Mutating a minibinder against a ChrR-like cupin domain

The binder covers a surface of strands and loops on a ChrR-like cupin domain-containing protein from Alphaproteobacteria, where aromatic rings and prolines lie among arginines and glutamates. The starting design, a helical minibinder of 80 residues, meets this surface mainly through helix 4, with further contacts from helices 1 and 2 and a loop. All structures and binding outcomes here are predictions from modelled interfaces, not measurements.

Target sequence: MPETTREMLTLGGWKELAFEPFRAGVEIHWIRRFESDQPGVALLKYGAGAAVPRHRHEGLETIFVLDGTQSDEAGDYGCGSYVVNAAGTEHSVWSDTGCVVLIQWDRPIRILEEEMA

Starting binder: QPPVSKERVEELIEEHKEVAEEVKEKLIEQGVSPKKAQKMVNYFLGDVEEAYKKAKKEGDYDYAAKLINNNKDFMENMAQ

Modelled complex:
């Protein structure tokens, strides 16, 4: 038996989910909260112009873009994109027009606040 | 459930500040410079400050409580 399910995410099913405030310009729908040694799993809804400053991935992070476009220094990732960020890598993230992503973090990110070399 | 009070949000903010200091200390113990550790937690503190301002303006303290709790949870796990 699965612990939990979310239906039809790629077909707009995320629109039926309840999102909560998480950060400025970003809402969250938790699927699994971080608990001890377990990964976090959630949907994030970025408002237009929302951003996360430069941060380090402390564990494996996977992102599936369900709607809109999420960007980093390496490119733009539109709906249907699957992105894997290895532990130890760093980037900034933003969404000019807004997006909804399914995200899994093995560990929370660490905000570095360093935008310039 | 009754609406969250302003006083309850103010308690959550104080708890969040205490957690931010603990997270900063753990980051420093892990080798993060004090300046960088402060910047890392300031990101979270700023979101909470803005949420409180919005809640006071709109009279909606349920929004602020949810943001503070989700923000605190993520921040606590950042230093683990």
């Amino acid at each position: 038996m699965p612990e939990t399910t979310r239906e039809m995410l790629t077909l707009g099913g995320w629109k039926e989910l309840a999102f909560e405030p998480f950060r400025a310009g970003v809402e969250i729908h938790w699927i699994r909260r971080f608990e001890s040694d377990q990964p976090g799993v959630a949907l994030l809804k970025y408002g237009a112009g929302a951003a996360v400053p430069r941060h380090r991935h402390e564990g494996l992070e996977t992102i599936f873009v369900l709607d809109g476009t999420q960007s980093d220094e390496a490119g733009d990732y539109g709906c249907g994109s699957y992105v894997v960020n290895a532990a130890g890598t760093e980037h900034s993230v933003w969404s000019d027009t807004g997006c909804v992503v399914l995200i899994q973090w093995d560990r929370p990110i660490r905000i570095l606040e360093e935008e310039m070399a | 459930q009754p609406p969250v009070s302003k006083e309850r949000v103010e308690e959550l903010i104080e708890e969040h500040k205490e957690v931010a200091e603990e997270v900063k200390e753990k980051l420093i113990e892990q080798g993060v410079s004090p300046k960088k550790a402060q910047k890392m937690v300031n990101y979270f503190l700023g979101d909470v400050e803005e949420a409180y301002k919005k809640a006071k303006k709109e009279g909606d303290y349920d929004y602020a409580a949810k943001l503070i709790n989700n923000n605190k949870d993520f921040m606590e796990n950042m230093a683990q």

Each variant is made from the best design so far, called the parent, and compared with it.

1. N77H, in helix 4, improves predicted binding. Both side chains rest against target F34 and P108, and binder N70 gains a contact with target I28. The histidine ring may fit this aromatic and proline surface better than the amide does. H77 is carried forward.

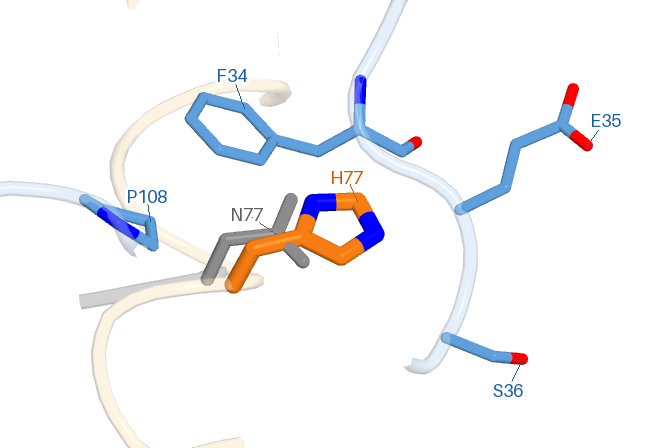
N77H beside target F34 and P108, with the old side chain in gray, the new one in orange and target residues in blue. The close-ups each come from a single predicted structure, whose polar contacts are dashed; a bond that most other predictions lack is treated as absent in the text.

2. With F74R, also in helix 4, the design is predicted to bind far more weakly. The phenylalanine sits among target F22, F34, W105, P108 and I109, whereas the arginine variant cannot be placed reliably on the target. Burying a charge in so hydrophobic a patch is probably too costly. F74 stays.

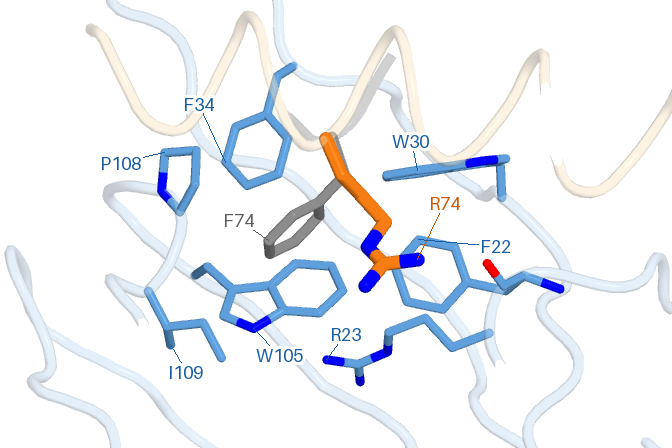
F74R, laid onto the parent's pose, among target F22, F34, W105 and P108.

3. The loop mutation V32E is predicted to make the design bind more tightly. Valine only grazes target R110, while glutamate forms salt bridges with both R110 and target R56. Its extra reach and negative charge likely account for the gain. This variant becomes the parent.

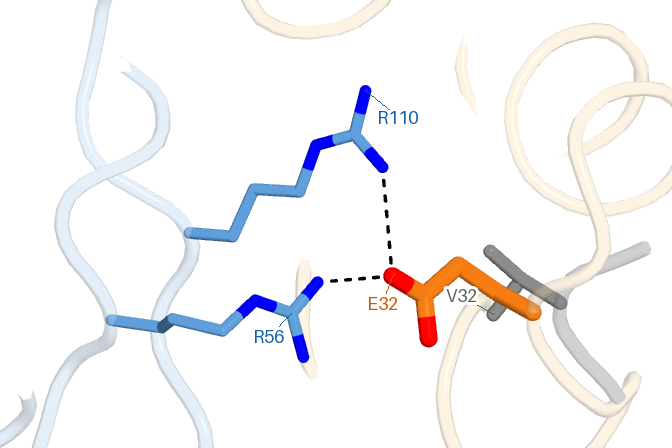
V32E with target R56 and R110.

4. E32A is paired with N42L in helix 2, and predicted binding is greatly reduced. Alanine gives up both salt bridges, and leucine loses the asparagine's hydrogen bond and packing with target E114. Binder K36 also ends up near the like-charged target R56. Lost polar contacts are a plausible cause, though the two mutations cannot be separated. Neither is kept.

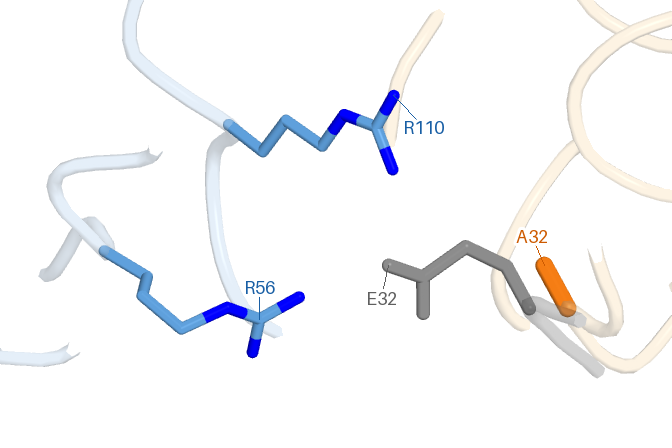
E32A with target R56 and R110.

5. A variant combining M40L in helix 2 with H77W is predicted to bind much more weakly. Leucine still touches target R110. Tryptophan adds contacts with target W105 and R107 but lacks the hydrogen bond that H77 makes to the target F34 backbone in this parent. Binder L27 and Q30 lose hold of R110, and binder E32 of target R56. Either mutation could be responsible, and both are dropped.

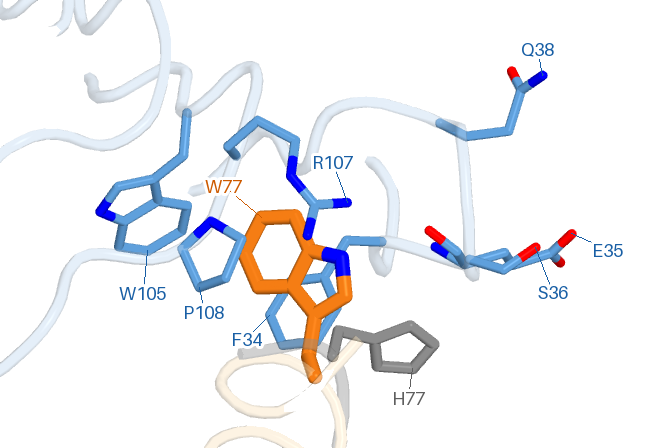
H77W near target F34, W105, R107 and P108.

6. H77L alone sharply reduces predicted binding. Leucine keeps the packing against target F34 and P108, but its side chain cannot hydrogen bond to the F34 backbone. Elsewhere the binder gains contacts with target I111 and loses some with F22, I28 and R110. Since histidine also outperforms asparagine, the site seems to suit a compact polar ring. H77 remains.

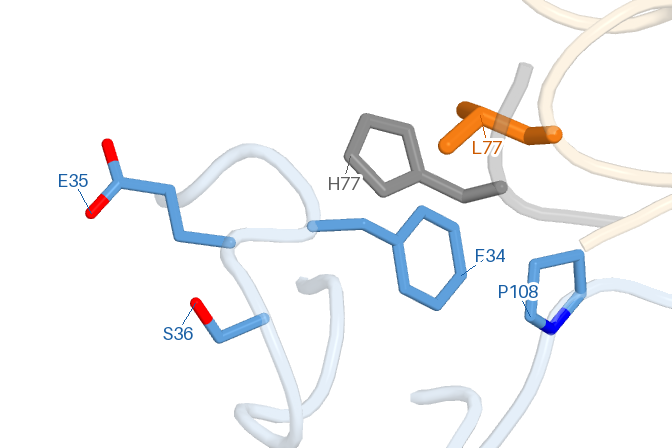
H77L beside target F34, E35, S36 and P108.

7. Predicted binding is improved by K36D in helix 2 together with N71I in helix 4. Isoleucine settles against target F22, which asparagine only brushed. Neither residue at position 36 makes a lasting contact, though an acid may be more comfortable near the target's arginines. Binder D47 gains a salt bridge with target R23, while binder N42 loses target E114. The credit cannot be divided, and both mutations enter the parent.

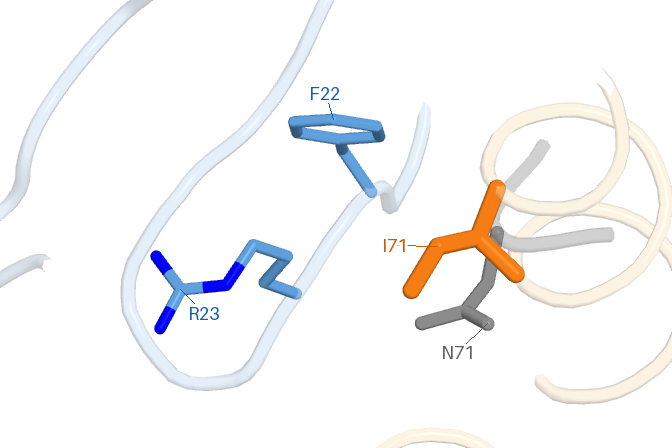
N71I with target F22 and R23.

8. The helix 4 mutation D73W gives a design predicted to bind far more weakly. Aspartate touches target W30, forms a salt bridge with target R33 and hydrogen bonds to the F34 backbone. Tryptophan retains the backbone bond and lies against R33 and F34, but loses the salt bridge and the W30 contact. Its bulk appears to be a poor trade for these, so D73 stays.

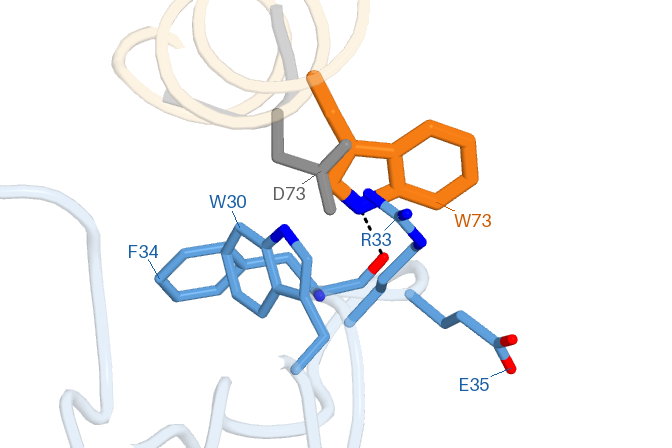
D73W near target W30, R33 and F34.

9. D73E reduces predicted binding. The salt bridge with target R33 survives, but the W30 contact and the bond to the F34 backbone do not, and binder N70 loses its hydrogen bond to R33. The charge is the same, so the extra methylene probably disturbs the local geometry in this parent. The variant is set aside.

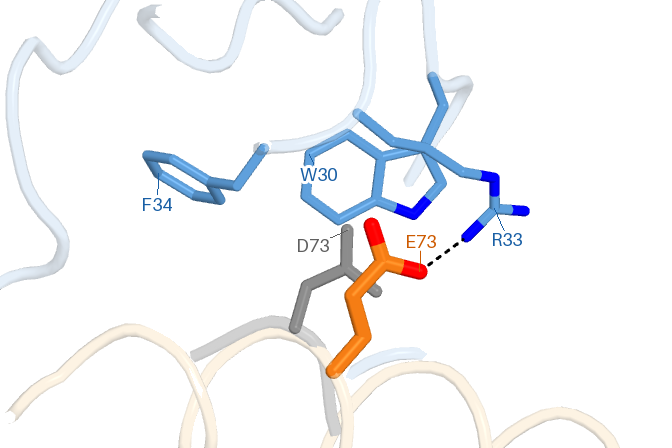
D73E near target W30, R33 and F34.

10. With K39Q in helix 2 and N70H in helix 4, predicted binding is greatly reduced. In the parent, K39 forms a salt bridge with target E113, and N70 hydrogen bonds to target E20, W30, R33 and the P21 backbone. No dependable binding arrangement emerges for the variant, so its contacts are unknown. A ring may not fit the asparagine's network, but the lost charge could also matter. Both mutations are discarded.

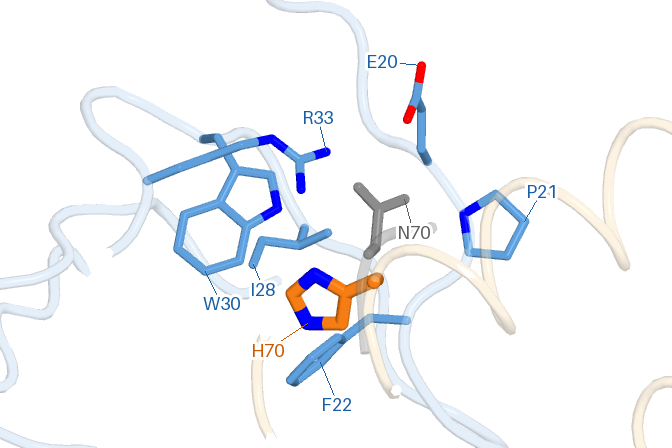
N70H, laid onto the parent's pose, among target E20, P21, W30 and R33.

11. I71Q and D73E together give a variant predicted to bind more tightly. Glutamine keeps the packing against target F22 and adds a hydrogen bond to its backbone. Here E73 holds the contacts with target W30 and the F34 backbone, without the R33 salt bridge, and binder Y43 gains contacts with target F22 and E115. D73E alone was unfavorable in the same parent, which points to Q71 as the source of the gain, whether directly or by accommodating E73. Both are carried forward.

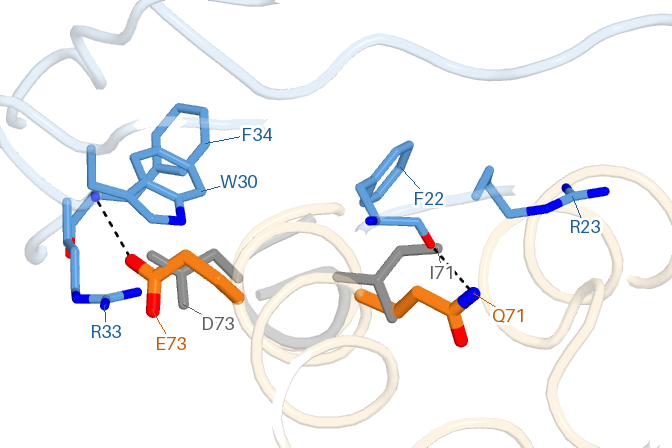
I71Q and D73E with target F22, R23, W30, R33 and F34.

12. L27K, in helix 1, leaves predicted binding much reduced. Leucine lies against target R110, whereas lysine finds no stable partner. The hydrogen bond from binder Q30 to R110 and the salt bridge from binder E32 to target R56 also disappear. A positive charge near these arginines likely unsettles the whole region. The parent keeps L27.

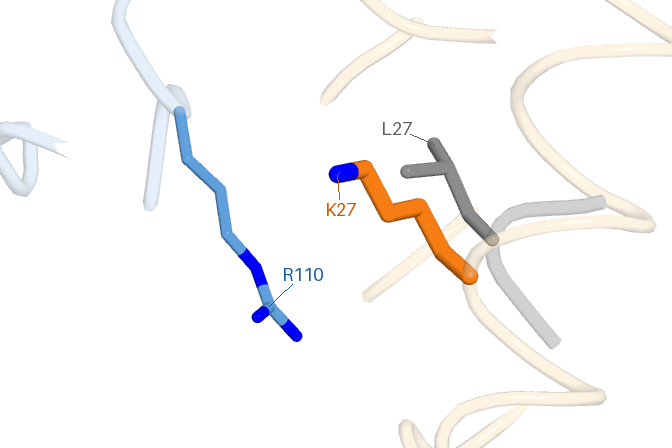
L27K beside target R110.

13. The M40V variant is predicted to bind far more weakly. Both side chains touch target R110, so the direct contact does not explain the drop. Binder E32, however, loses target R56, and binder Y43 loses target F22. The long, flexible methionine may support its neighbors in a way that valine, short and less suited to a helix, cannot. M40 is retained.

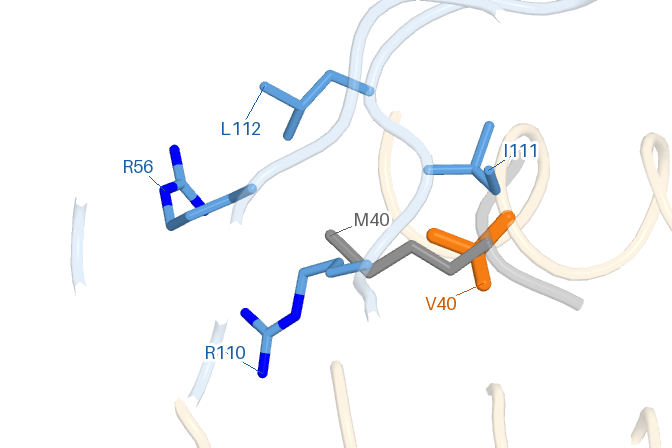
M40V with target R56, R110, I111 and L112.

14. Q71F with E73F strongly reduces predicted binding. F71 lies against target F22 and R23, and F73 against target W30, R33 and F34, but the hydrogen bonds to the F22 and F34 backbones are gone. Binder Y43 and F44 also lose contact with F22. Aromatic packing seems not to replace the polar bonds, although each mutation's share is unknown. The parent stands.

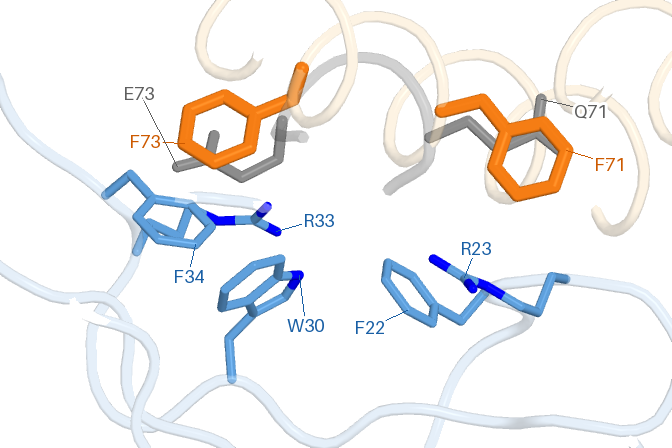
Q71F and E73F with target F22, R23, W30, R33 and F34.

15. Predicted binding is reduced by G46S, in the loop after helix 2. The glycine backbone hydrogen bonds to target R23, while serine makes no lasting contact. Binder Y43 gains a hydrogen bond to R23 but leaves target F22. Glycine may allow a loop shape that serine disfavors, and it is kept.

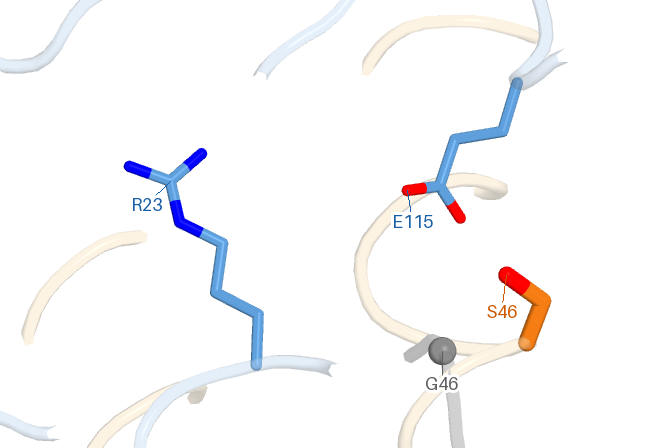
G46S near target R23 and E115.

16. Y43M, in helix 2, yields a design predicted to bind more weakly. Methionine still touches target R23, P53 and I111, but the contacts with F22 and E115 and the backbone hydrogen bond to R23 are lost. Binder G46 and D47 also lose hydrogen bonds to target R23 and A24, respectively. The broad tyrosine ring probably helps seat the adjoining loop. Y43 stays.

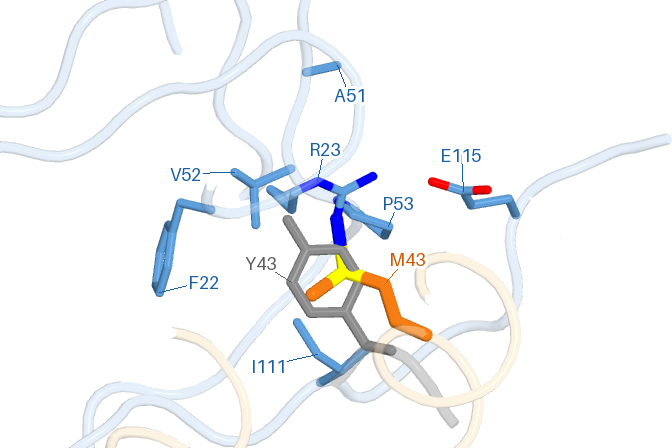
Y43M among target F22, R23, P53, I111 and E115.

The best design is variant 11, which differs from the start by V32E, K36D, N71Q, D73E and N77H. It is predicted to bind far more tightly than the starting design, and its interface is modelled with confidence.

Final binder: QPPVSKERVEELIEEHKEVAEEVKEKLIEQGESPKDAQKMVNYFLGDVEEAYKKAKKEGDYDYAAKLINNQKEFMEHMAQ

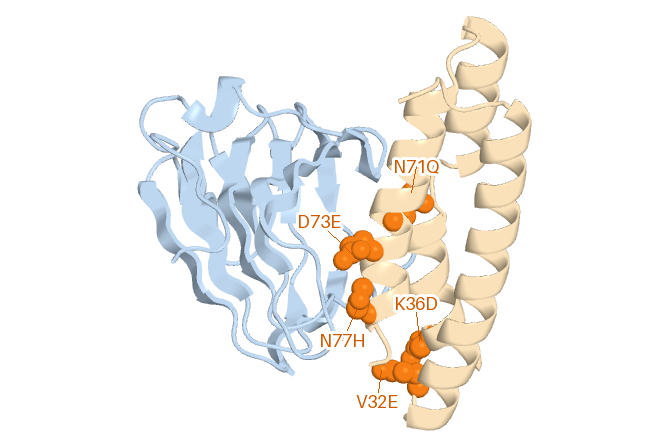
The final complex, with the target in pale blue, the binder in pale orange and the side chains that differ from the start as orange spheres.

Against this target, the predictions favor a hydrophobic anchor surrounded by well-fitted polar groups. On helix 4, F74 fills the patch formed by target F22, I28, W30, F34 and W105, while binder Y63, K66 and L67 cover target P21. Amides at binder positions 70 and 71 and an acid at 73 hydrogen bond to the target's backbone, with glutamate at 73 favored only in the company of Q71. Histidine is the best residue tried at 77.

Around target R56 and R110, the predictions favor an acid at binder position 32, with L27, Q30, M40 and M78 surrounding R110. Around target R23, they favor tyrosine at binder position 43 and glycine at 46, alongside the salt bridge from D47. They argue against positive charge at 27 or 74, valine at 40, and hydrophobic or bulky replacements for the polar side chains at 73 and 77, even when these touch more of the target.